# Nanobody variants against the Laf1 SWIRM domain

The target was the SWIRM domain of Laf1 from Schizosaccharomyces pombe.

Target sequence: LRSEWKGPPLDLSNDENRHLLHPAELQLAATLRLPCLVYLDNKRRIFAEWHNRRTQGLSFRKTDAQRASRVDVNKASRLWKAFHDEGFFDD

Starting nanobody, numbered sequentially along the chain: QWQLVESGGGLVQAGGSLRLSCTASGFTLGYYDVGWYRQTAGNEREWVAFILNLVDTVYADSVKGRFTISRDNAKNTVYLQMNSLKPEDTAVYYCAARVWERRRSSWGQGTPVTVSS

A model of the two together, with the target as the first chain:
């Protein structure tokens, strides 16, 4: 067995901005090891890009979310998937 | 059972202002994302503005600088202040909340806005 593995979720219980996140968002941010403000900034970036592309009649793909984000592509992709699976990008 | 109820629409001359209200019933808006949308006859609903987690606002280019979304959690209400209205803003306006684990709130009846030239 490997002696190293991905660390535990980030402990957000003392984050000054935790009250701004839905419990599901707190869990997502913790799993991705994002402080609450970093999560919120990237959520805003992703949704702003989605709305702008929709206004232009363009599709919104995982890579569009990655380019809009300021976190690594893996975390950006997982944010995109969480929002996509909740139906936030529908219609 | 929970719903969002839109109000504040009406008839106004171009250049005028209106403030729309979106009040939640049966649940607390709190930190939920809330958006305003509009629809003209025969067309799909289009987004206008949204407020994320109490802190961030995003606007469609067509309304940026003219419309302001805000929230008053004490009244469980989100507002859309619409200034410098144009005839092209004529539509039925709807609000909706993104609710994790439920996808989205149901659409209400909306509040019609007519901007005369």
């Amino acid at each position: 067995l490997r002696s190293e593995w991905k660390g535990p979720p980030l402990d957000l219980s003392n984050d000054e901005n935790r009250h701004l996140l839905h419990p599901a968002e707190l869990q997502l941010a913790a799993t991705l090891r994002l402080p609450c403000l970093v999560y919120l900034d990237n959520k805003r970036r992703i949704f702003a890009e989605w709305h702008n592309r929709r206004t232009q009649g363009l599709s919104f793909r995982k890579t569009d979310a990655q380019r809009a984000s300021r976190v690594d592509v893996n975390k950006a992709s997982r944010l995109w998937k969480a929002f996509h699976d909740e139906g936030f990008f529908d219609d | 059972q929970w719903q969002l109820v839109e109000s504040g629409g009406g008839l106004v001359q171009a250049g005028g202002s209106l403030r729309l209200s979106c009040t939640a019933s049966g649940f607390t808006l709190g930190y939920y994302d809330v958006g305003w949308y509009r629809q003209t006859a025969g067309n799909e609903r289009e987004w206008v503005a949204f407020i994320l987690n109490l802190v961030d606002t995003v606007y469609a280019d067509s309304v940026k600088g003219r419309f302001t979304i805000s929230r008053d959690n004490a009244k469980n209400t989100v507002y859309l202040q619409m200034n410098s209205l144009k005839p092209e803003d004529t539509a039925v306006y709807y609000c909706a909340a993104r609710v994790w684990e439920r996808r989205r709130s149901s659409w209400g009846q909306g509040t019609p806005v007519t901007v005369s030239s």

All structures and outcomes here were computed rather than measured, and real binding may differ.

## The CDR loops around target His22 and Glu25

The first design carried Asn53Ile. In CDR2, Asn53 had hydrogen-bonded to target Glu25, Lys43 and the Leu20 backbone, and rested against Leu40. The mutation was predicted to be severely damaging. No reliable pose emerged, probably because isoleucine could not satisfy those polar partners.

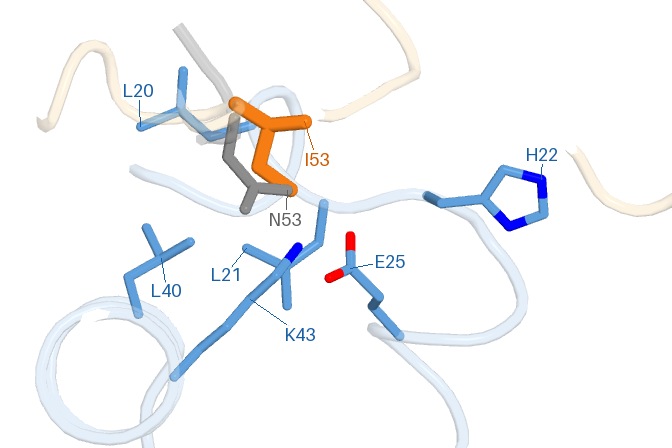
Asn53Ile overlaid on the earlier pose near target Leu20, Glu25 and Lys43, with the old side chain gray, the new one orange and target residues blue. In every panel, a dashed line is a polar contact in that particular model; only those that persist from model to model count as bonds in the text.

Tyr32Asn replaced a CDR1 ring that lay against target His22. It was predicted to be tolerated, without benefit, and was not kept. Asparagine only grazed His22, suggesting that this packing mattered little.

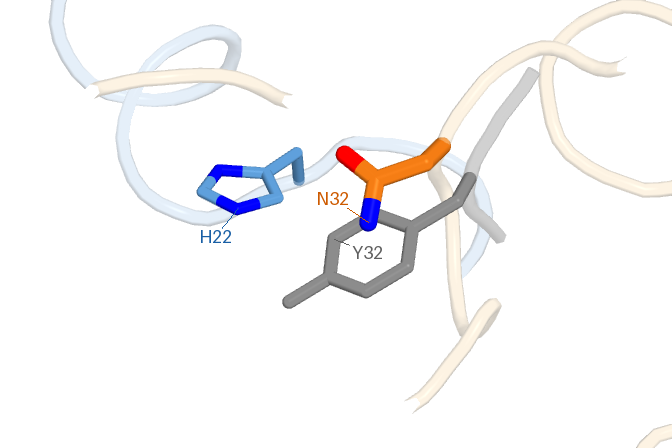
Tyr32Asn beside target His22.

Trp100Glu altered a CDR3 residue nestled among target His22, Ala24, Glu25, Phe83, Glu86 and Phe88. The calculation strongly disfavored it. The binder could not be placed confidently, plausibly because a broad ring had given way to a negative charge near two target glutamates.

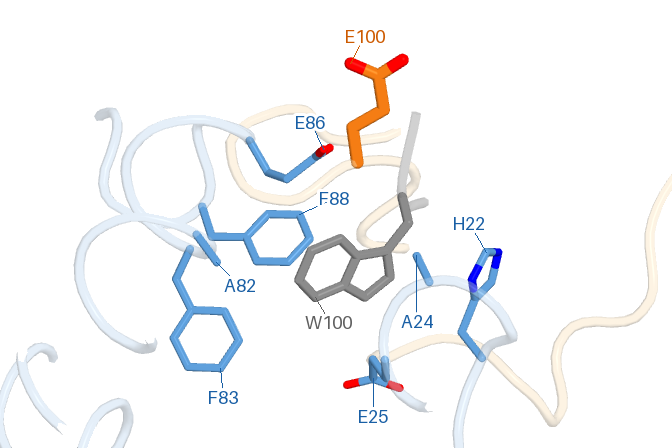
Trp100Glu overlaid on the earlier pose among target Glu25, Phe83, Glu86 and Phe88.

Asn53Ser shortened the side chain linking target Leu20, Glu25 and Lys43. This design was expected to be a weaker binder. Serine kept only the bond to the Leu20 backbone, apparently lacking the reach to join all three.

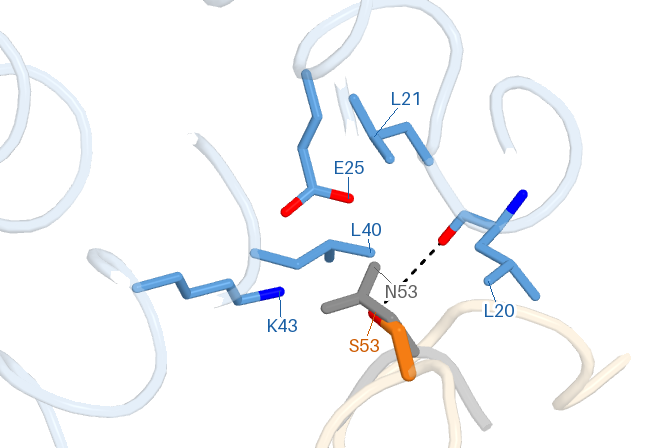
Asn53Ser near target Leu20, Glu25 and Lys43.

## CDR2, CDR3 and the target helix bearing Arg44

Val58Ile enlarged a CDR2 residue that touched target Ala48. The design was favored by the calculation and became the current lead. Isoleucine also reached target Arg44 and Phe47, so its extra carbon probably filled space along the helix. Binder Arg102 gained contacts with target Asp85 and Glu86 as well.

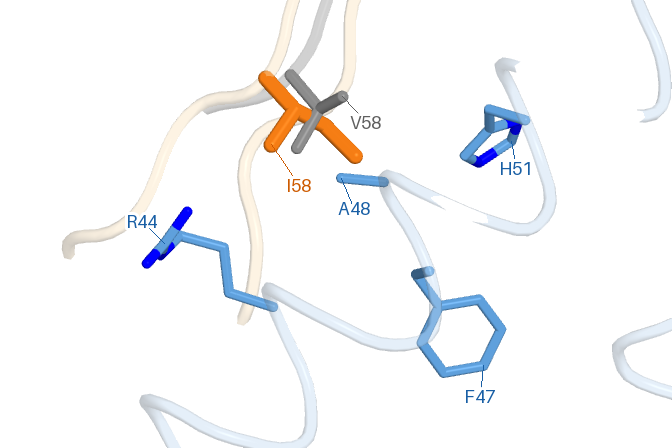
Val58Ile beside target Arg44, Phe47 and Ala48.

Asp56Ser + Arg98Lys changed an aspartate lying against target Arg44 and an arginine against target Phe47 and Phe88. The pair was predicted to be neutral and was set aside. Serine still met Arg44, while lysine retained only Phe88, a loss that seemed affordable in this setting.

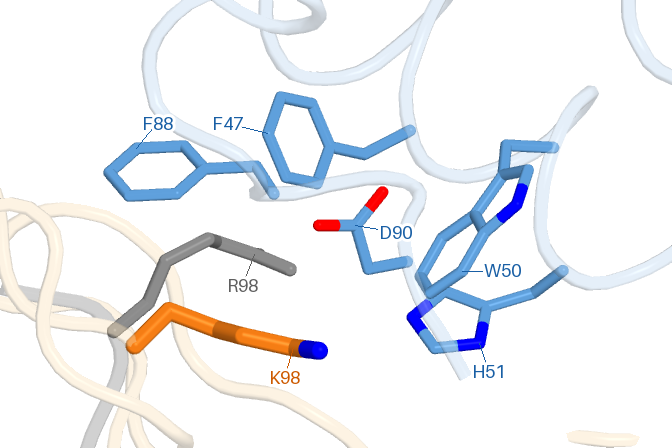
Arg98Lys near target Phe47, His51 and Phe88.

Leu52Arg + Ile58Pro replaced two neighbors of target Arg44, the second also touching Phe47 and Ala48. A far weaker binder was expected, and its placement was uncertain. Arginine may have been repelled by target Lys43 and Arg44, or proline may have distorted the binder's strand; neither was tested alone.

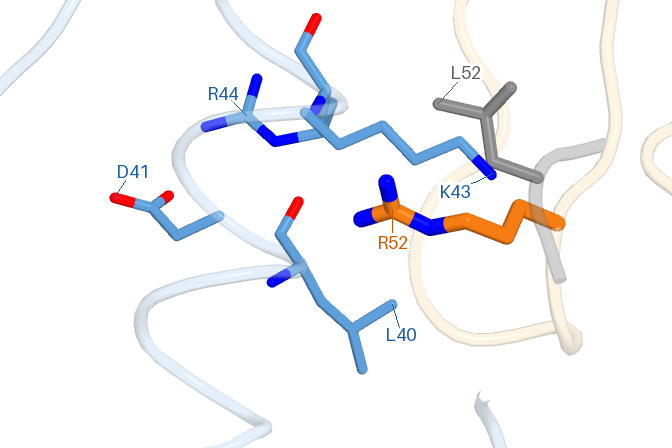
Leu52Arg overlaid on the earlier pose near target Lys43 and Arg44.

Leu54Arg put a charge where the binder had leaned on target Leu20. Predicted to be advantageous, it joined Ile58 in the current lead. Arginine merely brushed target His19 and Leu20, so the contacts did not explain the gain.

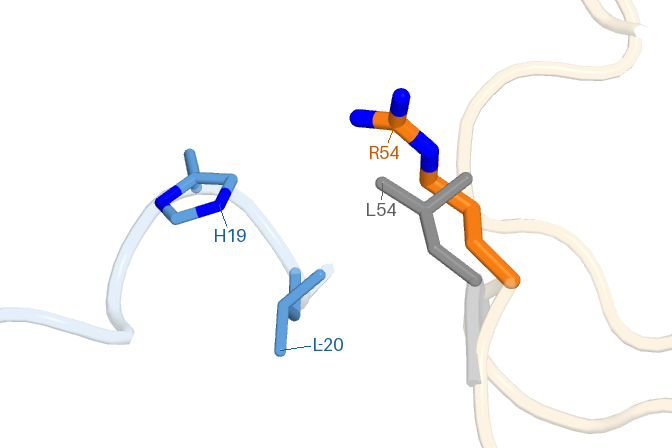
Leu54Arg beside target His19 and Leu20.

Asn53Ser + Ile58Leu changed both the polar link to target Leu20, Glu25 and Lys43 and the residue covering target Phe47 and Ala48. The combination was heavily disfavored by the calculation. Leucine preserved that packing and added target Arg44, whereas serine bonded only to Lys43. Given its earlier result alone, serine likely bore part of the cost.

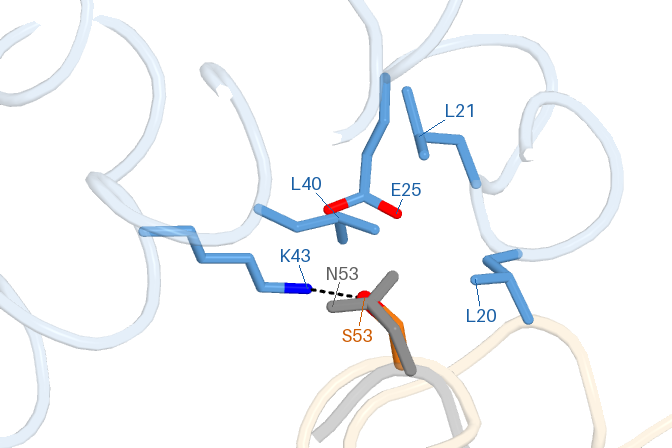
Asn53Ser among target Leu20, Glu25 and Lys43.

## The surface around target His51 and Phe88

Phe50His + Trp100Gly replaced a ring against target His51 and the tryptophan spanning target His22, Phe83 and Phe88. The predicted damage was large. Histidine hydrogen-bonded to His51, but glycine scarcely reached target Glu86 and Phe88. The vacated tryptophan site was the likelier cause, although the mutations were not separated.

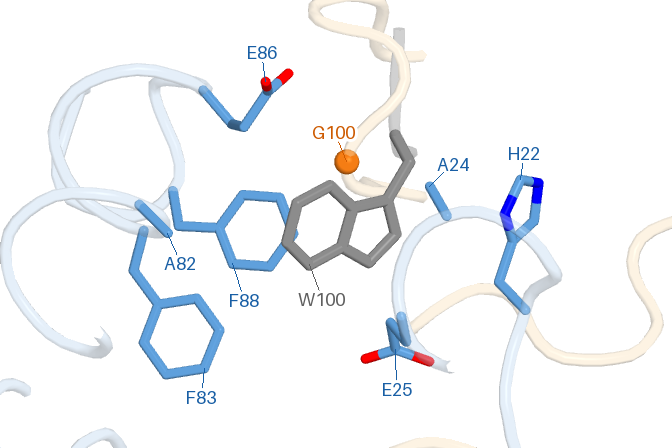
Trp100Gly among target His22, Phe83, Glu86 and Phe88.

Arg98Lys was next made alone, where the current lead's arginine touched target Phe47 and Phe88 and hydrogen-bonded to His51. The result was expected to be a much weaker binder. Lysine engaged only Phe88, including its backbone. Losing the His51 bond, absent from the lead used for Asp56Ser + Arg98Lys, may explain the harsher outcome.

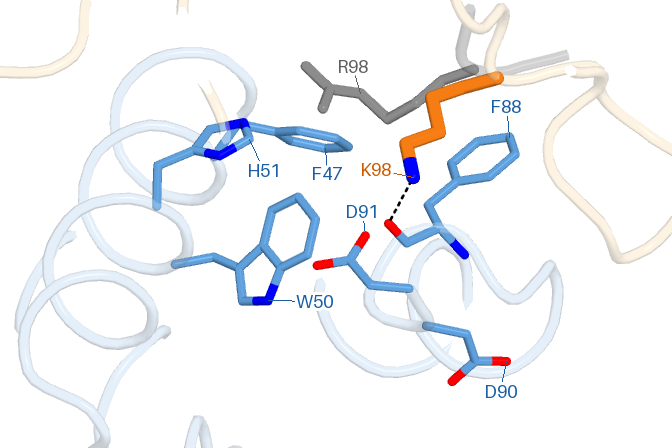
Arg98Lys beside target Phe47, His51 and Phe88.

Arg98Lys + Val99Ala repeated that exchange and trimmed a valine that skimmed target Glu86 and Phe88. The calculation disfavored the pair. Lysine again bonded to the Phe88 backbone but also lay against target Trp50, perhaps partly offsetting the lost arginine contacts.

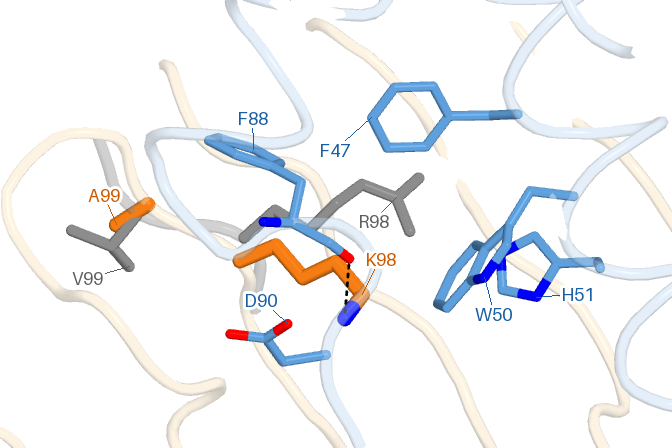
Arg98Lys + Val99Ala near target Trp50, His51 and Phe88.

Ser105Tyr changed a CDR3 residue with no consistent target partner. Expected to be a stronger binder, this design became the current lead. Tyrosine lay against target Phe88 and Asp91 and hydrogen-bonded to the Phe88 backbone, probably helping by widening the interface. Binder Arg103 also gained contacts with target Asp85 and Glu86.

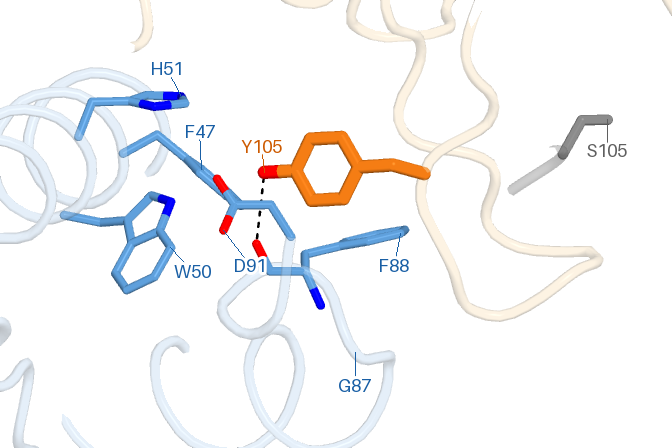
Ser105Tyr near target Phe88 and Asp91, with the old binder overlaid on the new pose.

## CDR1

Gly30Asp added a charge at a position lacking any lasting target contact. The calculation was indifferent, and the mutation was not retained. Aspartate found no partner either, consistent with a site outside the interface.

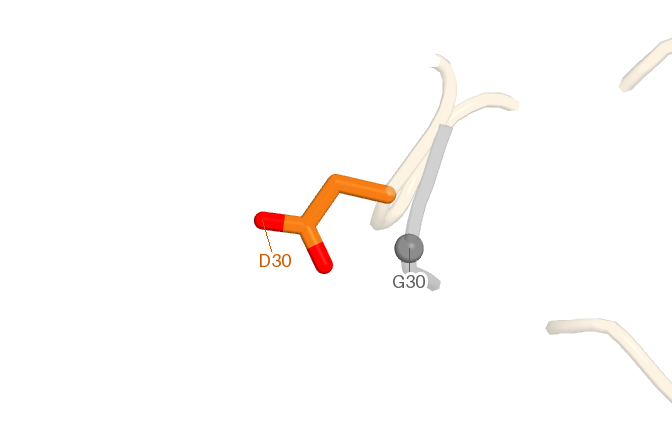
Gly30Asp, with no target residue near enough to draw.

Asp33Gln neutralized the binder's salt-bridge partner for target Lys43. It was predicted to be highly damaging. Glutamine instead touched target Phe47 and Phe88, which apparently could not compensate for the charge pair.

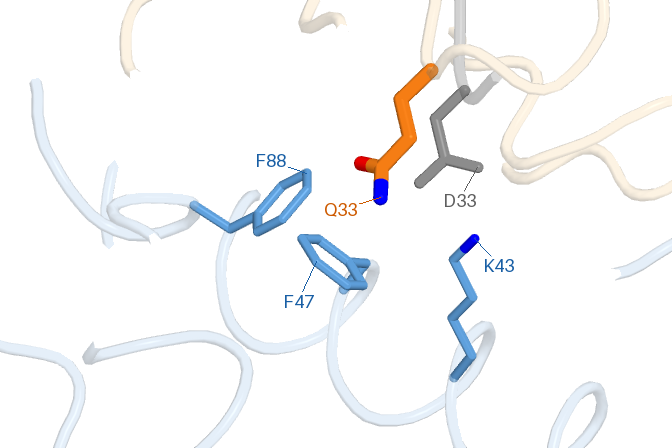
Asp33Gln near target Lys43, Phe47 and Phe88.

## The base of CDR3 and the flank of CDR2

Arg98Val shortened the residue reaching target Phe47, His51 and Phe88. The design was sharply disfavored by the calculation. Valine kept only Phe88, presumably being too short to span the site and unable to hydrogen-bond through its side chain.

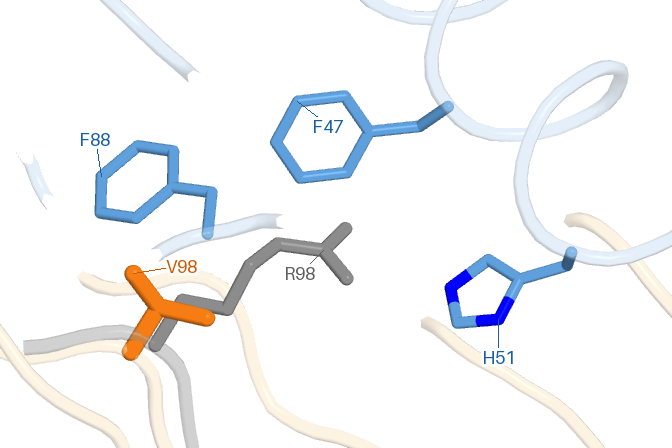
Arg98Val beside target Phe47, His51 and Phe88.

Arg98Tyr offered those same three target residues an aromatic ring. A weaker binder was expected. Tyrosine touched Phe88 and bonded to the target Glu86 backbone, seemingly an incomplete substitute for the Phe47 and His51 contacts.

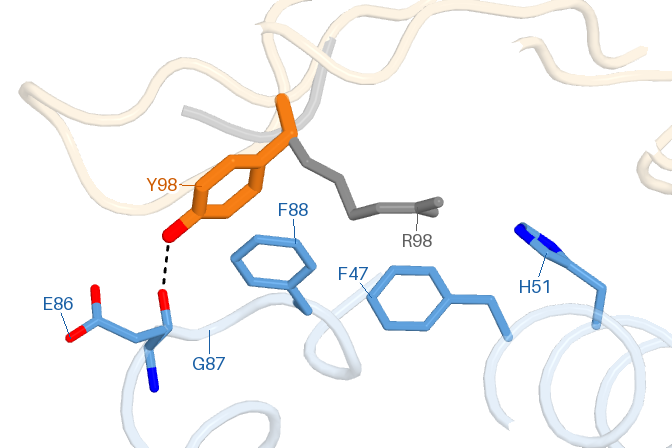
Arg98Tyr near target His51, Glu86 and Phe88.

Asp56Ala + Arg98Lys changed the aspartate against target Arg44 and the arginine contacting target Phe47, His51 and Phe88. The pair was predicted to be advantageous and was carried forward. Alanine hardly met Arg44, while lysine bonded to the target Glu86 backbone and lay against Gly87 and Phe88. Binder framework Tyr37 picked up target His51 and Arg54, possibly covering for the arginine. The gain could not be assigned to either mutation, and Tyr105, absent from earlier lysine designs, may also have mattered.

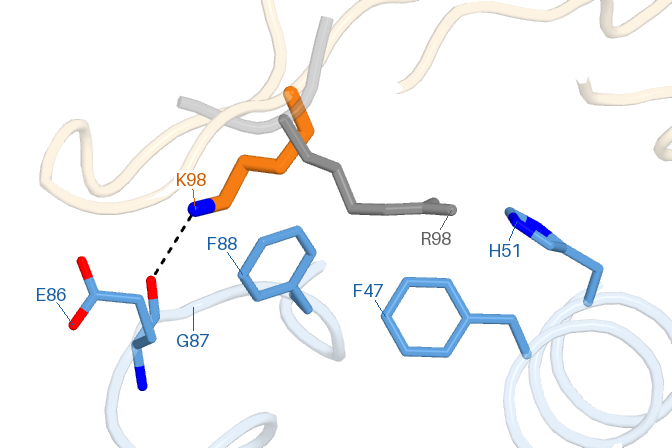
Arg98Lys near target Glu86, Gly87 and Phe88.

## The whole interface

The best design overall combined Leu54Arg + Asp56Ala + Val58Ile + Arg98Lys + Ser105Tyr. Its interface was modelled confidently, and it was expected to be a far stronger binder than the start.

Final sequence: QWQLVESGGGLVQAGGSLRLSCTASGFTLGYYDVGWYRQTAGNEREWVAFILNRVATIYADSVKGRFTISRDNAKNTVYLQMNSLKPEDTAVYYCAAKVWERRRYSWGQGTPVTVSS

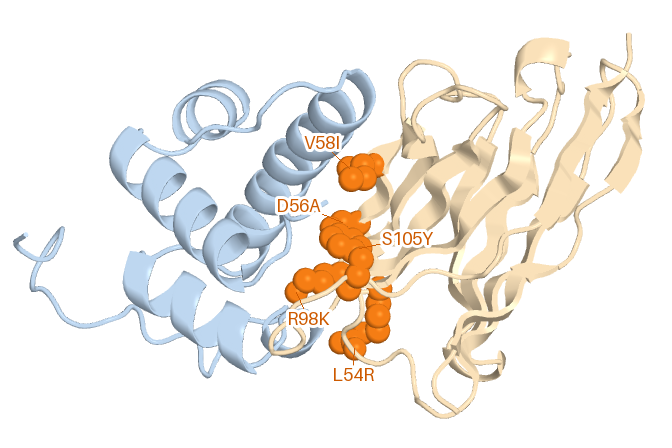
The final complex, with the target pale blue, the binder pale orange and side chains differing from the start as orange spheres.

The predictions favored three binder anchors: tryptophan at 100 between target His22 and Phe88, asparagine at 53 linking target Leu20, Glu25 and Lys43, and an acidic residue at 33 opposite that lysine. They also favored isoleucine at 58 along the target helix, tyrosine at 105 against target Phe88 and, for unclear reasons, arginine at 54. Binder position 98 fared best with a long, positive side chain, though lysine depended on the accompanying mutations. Positions 30 and 32 tolerated the substitutions tried.

By the same calculations, the changes to avoid in the binder were shrinking or charging Trp100, making Asn53 shorter or nonpolar, neutralizing Asp33, placing valine or tyrosine at 98, and combining arginine at 52 with proline at 58.